Client: How does a nanobody grip a mostly helical surface where greasy side chains lie among charged and polar ones? The target is a bacterial homing endonuclease LAGLIDADG domain-containing protein.

Target sequence: MAIIRNAETIEAAKTLLRSYYERNGCIRFRQDQPEKGRLGGVELRFIVGNMNERREVSNALKVLSIPHGRVYRKQPTRRQWVVPLYTRVNIVRLLQLVQPENHENLLQRIQEIIKRKSKSESKLLDQN

Starting nanobody: QVQLVESGGGSVQAGGSLRLSCAASGKTFSLTAMGWFRQAPGKEREGVAALSWLLIKTYYADSVKGRFTVSLDNAKNTVYLQMNSLKPEDTALYYCAAIDRDTSLYRDESEYAYWGQGTQVTVSA

Predicted structure:
């Protein structure tokens, strides 16, 4: 179990997740909602069409030690579900490990959000 | 909670090399950076090198640039510090530390929430 997480098993998980993401995955950059205390919201989505695909994505993420959020239905009228990642650190981990097409641009956008947020927090601490 | 365990310290002659390891265990999914700090007798603790998962960047103190390399083994949740061309001035107690906040301020010692017990490095002339 833990010993089957060798480099070959990890590479299979990376390859599988890259294929799913490049098929129709995406990252949603949410608009800031300061009134709700939300700055720089981001969600990475794997879009799956059946329970076998859901299990494959979930298992591959587990092999990479990347937790995911609760699976939800994309739309009531479609047989599509989302396996989401909600935290910036885990989205960055996925993009680094899996390296789907355009991952460098996506990483830069996420990093700019993190720097903006950290700079704002640093100014607040300095005033105290 | 996260536990950090350092290893690899020891004694070496000037010009020699050592590799320090820092293994992280526990709730490691939340970690955003890990770094190495050192404290020599009679001196304040100083940052040596650090690696940010969020920024995909490394930092080195000027005194160690070109001689020290920080690296990560994701599969083992272990950070390494390769120390080459060691000098007597590198003699210190070396600490591993980690950040569990979503921050880019990985050079700031005050952001580090978890600390190891330290491993001694002694470099003789």
């Amino acid at each position: 179990m833990a010993i089957i997480r060798n480099a070959e098993t990890i590479e299979a998980a990376k390859t599988l997740l890259r294929s799913y993401y490049e098929r129709n995955g995406c990252i949603r950059f949410r608009q800031d909602q300061p009134e709700k205390g939300r700055l720089g919201g981001v969600e990475l989505r794997f879009i799956v069409g059946n329970m076998n695909e859901r299990r494959e994505v979930s298992n591959a993420l587990k092999v990479l030690s990347i937790p995911h959020g609760r699976v939800y239905r994309k739309q009531p009228t479609r047989r599509q579900w989302v396996v989401p990642l909600y935290t910036r650190v885990n989205i960055v981990r996925l993009l680094q490990l899996v390296q789907p097409e355009n991952h460098e641009n996506l990483l830069q956008r996420i990093q700019e959000i993190i720097k903006r947020k950290s700079k704002s927090e640093s100014k607040l601490l300095d005033q105290n | 909670q996260v536990q950090l365990v350092e290893s690899g310290g020891g004694s070496v002659q000037a010009g020699g090399s050592l590799r320090l390891s820092c293994a992280a265990s526990g709730k490691t999914f939340s970690l955003t950076a890990m770094g190495w700090f050192r404290q020599a007798p009679g001196k304040e603790r100083e940052g040596v090198a650090a690696l940010s998962w969020l920024l995909i960047k490394t930092y080195y103190a000027d005194s160690v640039k070109g001689r020290f390399t920080v690296s990560l083994d994701n599969a083992k949740n272990t950070v390494y510090l390769q120390m080459n061309s060691l000098k007597p001035e590198d003699t210190a107690l070396y600490y591993c530390a980690a950040i569990d906040r979503d921050t880019s301020l990985y050079r700031d010692e005050s952001e580090y929430a978890y600390w190891g017990q330290g491993t001694q490095v002694t470099v003789s002339a």

Consultant: It has to cover the target's V89, V92 and I114 while accommodating nearby R88, Q96, Q111 and K115. Every structure and binding effect here is a computed judgment of a modelled interface, not a measurement. Numbering runs sequentially along each chain, without an antibody scheme, and mutations always refer to the binder.

Client: Take L54Y/S104T first. In CDR2, L54 rests on target V89 and I114 and hydrogen-bonds through its backbone to Q111. In CDR3, S104 lies against target K115 and hydrogen-bonds to S118.

Consultant: The calculation strongly disfavors it, and no reliable complex emerges. Tyrosine's ring or threonine's extra methyl may crowd a close fit.

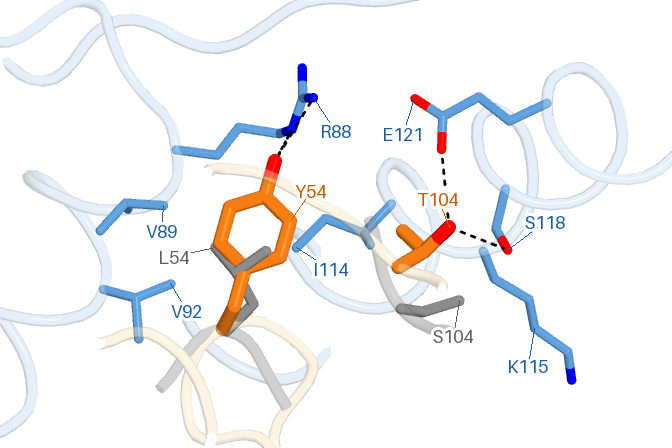
L54Y/S104T near target V89, I114, K115 and S118; close-ups show old side chains gray, new ones orange and target residues blue. These views use one predicted model apiece and draw its polar contacts as dashes; the text follows the consensus of the predictions, so the two can differ.

Client: What about L55I/D102E? L55 touches target Q111 and K115, with a backbone hydrogen bond to Q111, and D102 forms a salt bridge with target R88.

Consultant: The modelled interaction gets stronger, making this the current lead. E102 keeps the bridge and also lies against R88, V89 and I114, plausibly thanks to its extra methylene. I55 keeps both neighbors but loses the hydrogen bond. Elsewhere, binder L54 gains target V92, I56 leaves V92 and L107, and K57 no longer sits near the like-charged K115. Either mutation could be responsible.

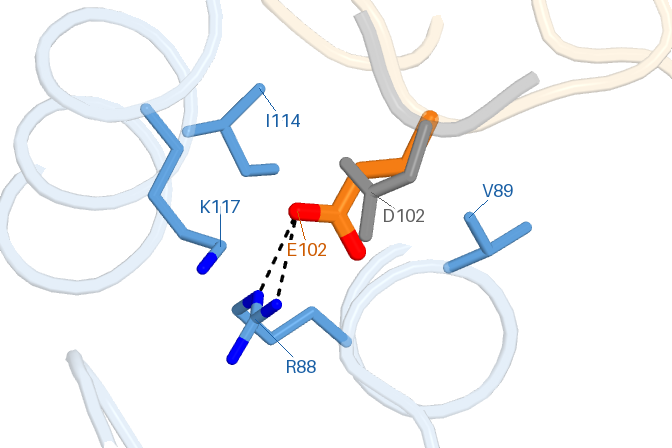
D102E beside target R88, V89 and I114.

Client: And I55K/S104T? I55 meets target Q111 and K115, while S104 bonds to S118.

Consultant: It is heavily disfavored by the calculation, with no dependable placement. Lysine could repel K115, and threonine may again be too bulky.

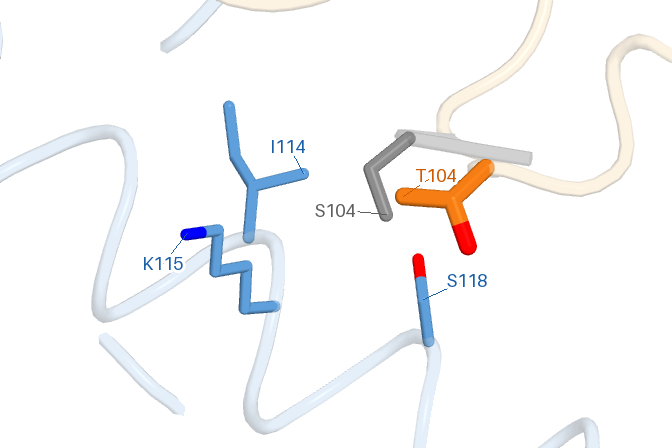
S104T with target I114, K115 and S118.

Client: K57G/S104D changes a CDR2 lysine with no lasting target contact, plus the serine facing target S118.

Consultant: The modelled interaction gets much weaker, and the docking is uncertain. Aspartate might seem suited to nearby K115 but may not fit the serine's space. Glycine could also loosen CDR2.

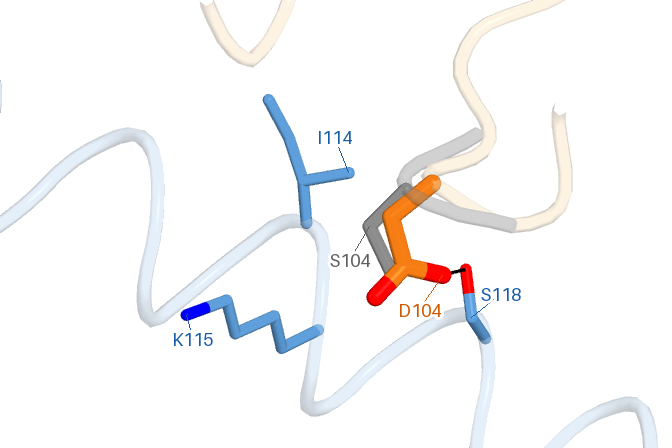
S104D next to target I114, K115 and S118.

Client: How does E102S/S104N fare? E102 bridges to target R88, and S104 bonds to S118.

Consultant: The calculation disfavors it by a wide margin, leaving no trustworthy pose. Serine lacks glutamate's charge and reach, while asparagine is larger than the serine it replaces, so both could contribute.

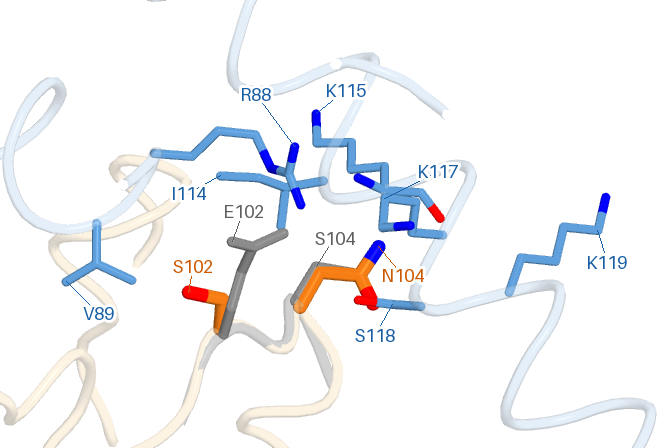
E102S/S104N laid onto the earlier design's pose, near target R88, K115 and S118.

Client: Consider L54R/R101N. L54 covers target V89, V92 and I114, and R101 in CDR3 pairs with target E121.

Consultant: The modelled interaction weakens sharply, without a settled arrangement. Arginine would bring charge onto a hydrophobic patch, and asparagine cannot form the salt bridge.

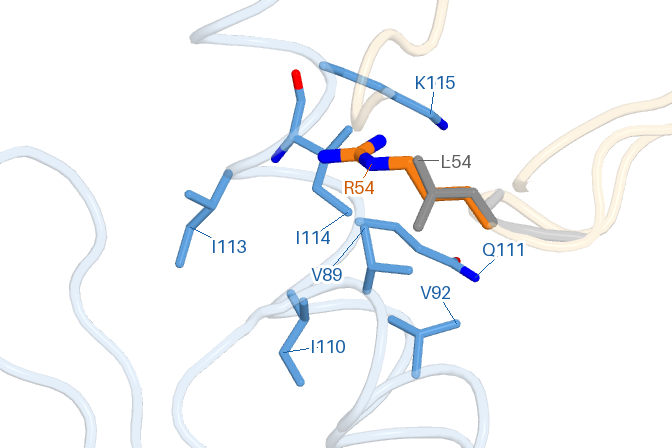
L54R laid onto the earlier design's pose, among target V89, V92 and I114.

Client: L54V/E102D shortens both the leucine on that patch and the glutamate reaching target R88. What happens?

Consultant: It is strongly disfavored by the calculation, and the binder's position becomes unclear. The starting design docks with D102, which casts suspicion on valine being too short, though the pair is not separated.

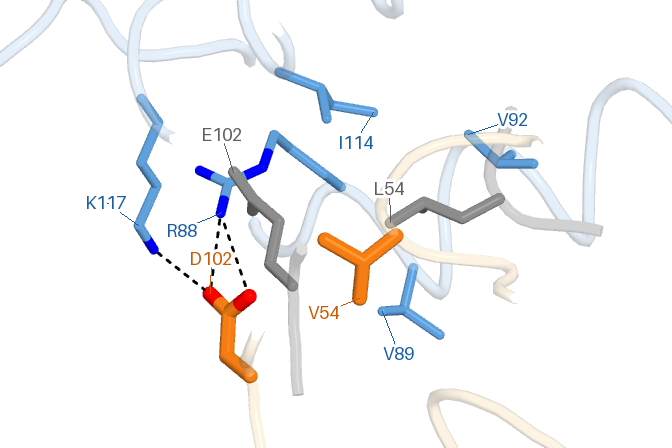
L54V/E102D by target R88, V89, V92 and I114.

Client: Next is W53T/E111K. W53 in CDR2 hydrogen-bonds through its backbone to target Q96. The binder's E111, in CDR3, has no persistent target contact.

Consultant: This variant is favored by the calculation and becomes the current lead. T53 retains the backbone bond, which needs no indole ring, and K111 also makes no regular contact. The contacts do not explain the gain.

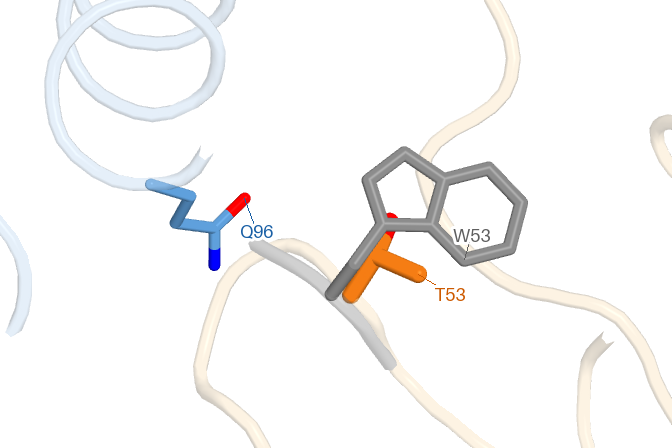
W53T beside target Q96.

Client: What of S30Q/I56E? S30 in CDR1 only grazes target R93, and I56 leans on target Q96.

Consultant: The modelled interaction gets much stronger, and both mutations enter the current lead. E56 hydrogen-bonds to target Q96 and Q111, while Q30 has no stable contact and binder I55 lets go of Q111. A carboxylate can accept hydrogen bonds from glutamine amides, as isoleucine's side chain cannot, so E56 is the likelier cause.

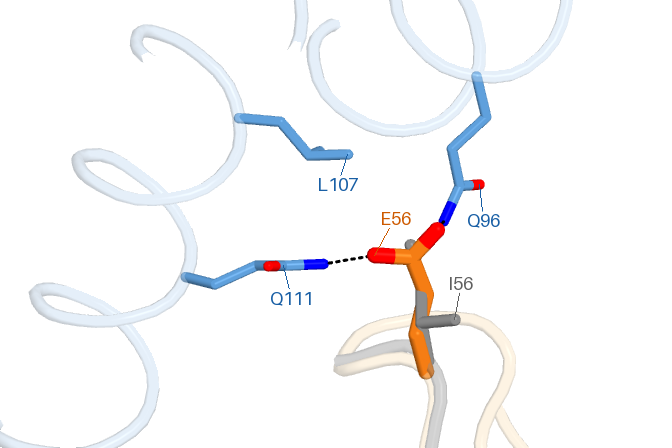
I56E with target Q96, L107 and Q111.

Client: Then Q30S/K57S, where neither old residue holds the target?

Consultant: The modelled interaction is essentially unchanged, and the current lead stays. Neither serine engages the target. Undoing S30Q at no evident cost supports E56 as the source of the preceding gain.

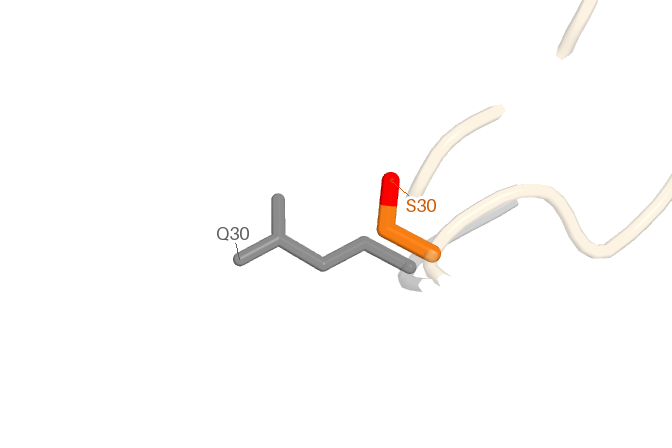
Q30S, with no target residue near enough to draw.

Client: How about I55L/E56L? I55 now touches target K115, and E56 bonds to Q96 and Q111.

Consultant: The modelled interaction gets weaker. L55 contacts Q111 as well as K115, but L56 merely rests against Q96. Losing the glutamate's hydrogen bonds probably outweighs the added packing.

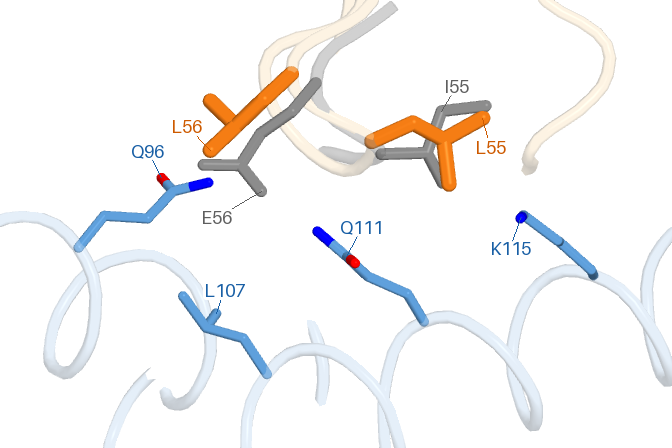
I55L/E56L near target Q96, Q111 and K115.

Client: In T32Y/T103I, T32 of CDR1 sits against target V89, and T103 of CDR3 by now just brushes target I114 and S118.

Consultant: The calculation strongly disfavors the pair and finds no convincing complex. Both replacements are larger and may not fit; isoleucine also gives up a hydroxyl near S118.

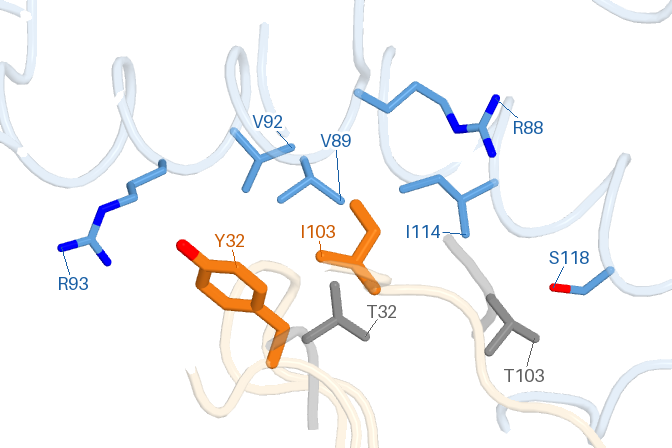
T32Y/T103I around target V89, I114 and S118.

Client: And L54D/S104N, replacing the leucine over target V89, V92 and I114 and the serine bonded to S118?

Consultant: The modelled interaction becomes far weaker, with no well-defined placement. Burying aspartate against hydrocarbon would cost it its water, and asparagine may crowd the target helix.

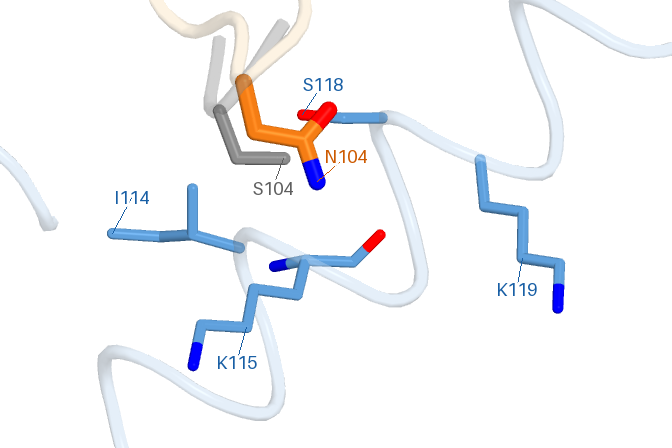
S104N laid onto the earlier design's pose, beside target K115 and S118.

Client: What does Q30S/D108S do? Neither Q30 nor D108, in CDR3, has a consistent target partner.

Consultant: The calculation is about indifferent, so the current lead stands. Both serines also lack steady contacts, suggesting these positions contribute little.

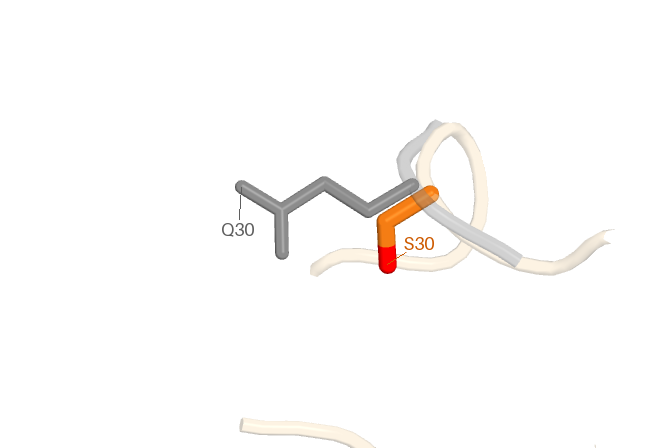
Q30S, shown without target residues because none lies close enough.

Client: L54K/E56D alters the leucine on the target's hydrophobic patch and the glutamate linking target Q96 and Q111. How does it come out?

Consultant: It is greatly disfavored by the calculation, and no binding mode is resolved. Lysine's charge is probably unwelcome on the patch, and aspartate may be too short to span the glutamines.

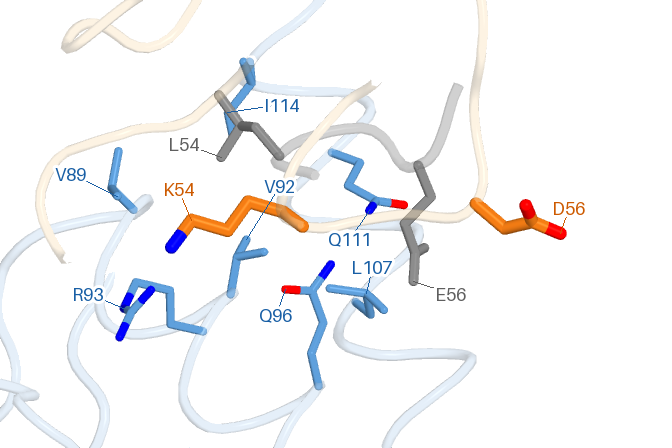
L54K/E56D laid onto the earlier design's pose, near target V92, Q96, Q111 and I114.

Client: What about K57S/D108S, two charged residues without sustained target contacts?

Consultant: The modelled interaction stays about level, and neither mutation is kept. The serines find no partners either, so these charges appear dispensable.

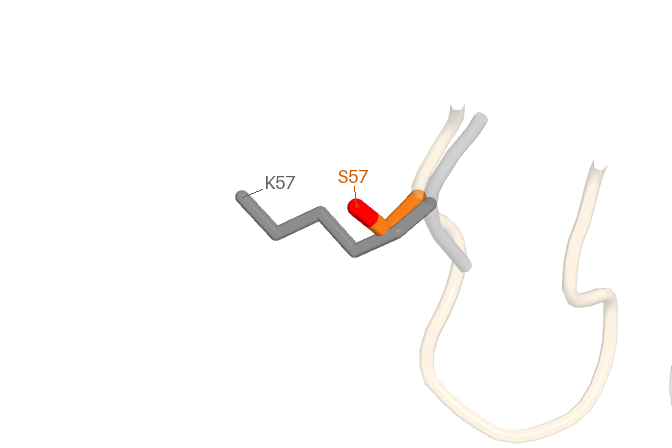
K57S, with no target residue within drawing range.

Client: And E102R/S104D? E102 pairs with target R88 and touches V89 and I114; S104 meets K115 and S118.

Consultant: The modelled interaction gets much weaker, with no credible docking. Arginine would face R88 with a like charge, and aspartate may again be a poor fit at 104.

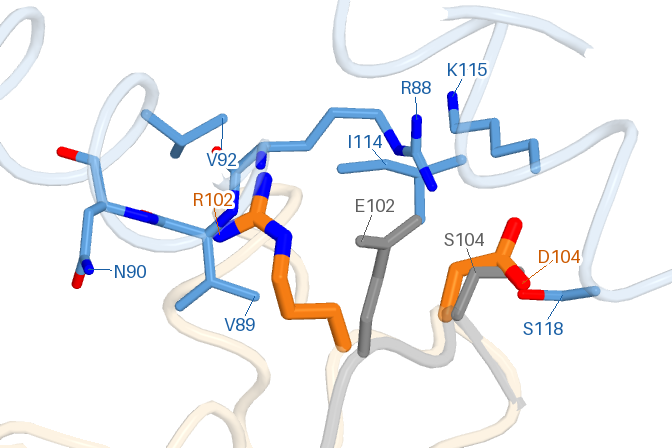
E102R/S104D laid onto the earlier design's pose, near target R88, K115 and S118.

Client: Which design is best overall?

Consultant: The one carrying S30Q/W53T/L55I/I56E/D102E/E111K. The calculation favors it greatly over the start and models its interface confidently, though real binding is unknown.

Final nanobody: QVQLVESGGGSVQAGGSLRLSCAASGKTFQLTAMGWFRQAPGKEREGVAALSTLIEKTYYADSVKGRFTVSLDNAKNTVYLQMNSLKPEDTALYYCAAIDRETSLYRDESKYAYWGQGTQVTVSA

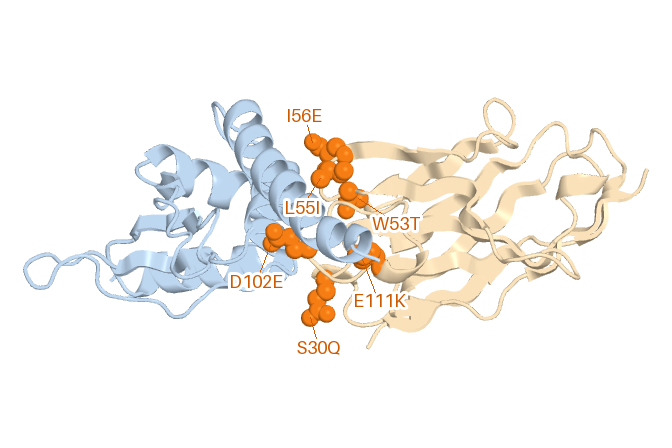
The whole final complex, target pale blue and binder pale orange, with side chains that differ from the start as orange spheres.

Client: So what does this target want from a binder?

Consultant: The predictions favor a hydrophobic center with polar partners around it. Binder L54 covers target V89, V92 and I114. Glutamate at 56 bonds to target Q96 and Q111, and glutamate at 102 pairs with R88 while lying across V89 and I114. A small serine at 104 fits against K115 and bonds to S118.

Supporting them, binder F29 touches target S65 and P67, T32 meets V89, the backbone at 53 bonds to Q96, I55 contacts K115, and L105 contacts S118. The bridge from binder R101 to target E121 is absent from the final model, and positions 30, 57 and 108 appear to tolerate serine.

The predictions argue against charged, aromatic or shorter residues at 54, anything larger than serine at 104, shortening or removing either key glutamate, and added bulk at 32 and 103 together. Those warnings all rest on paired mutations, so each position's share remains an inference.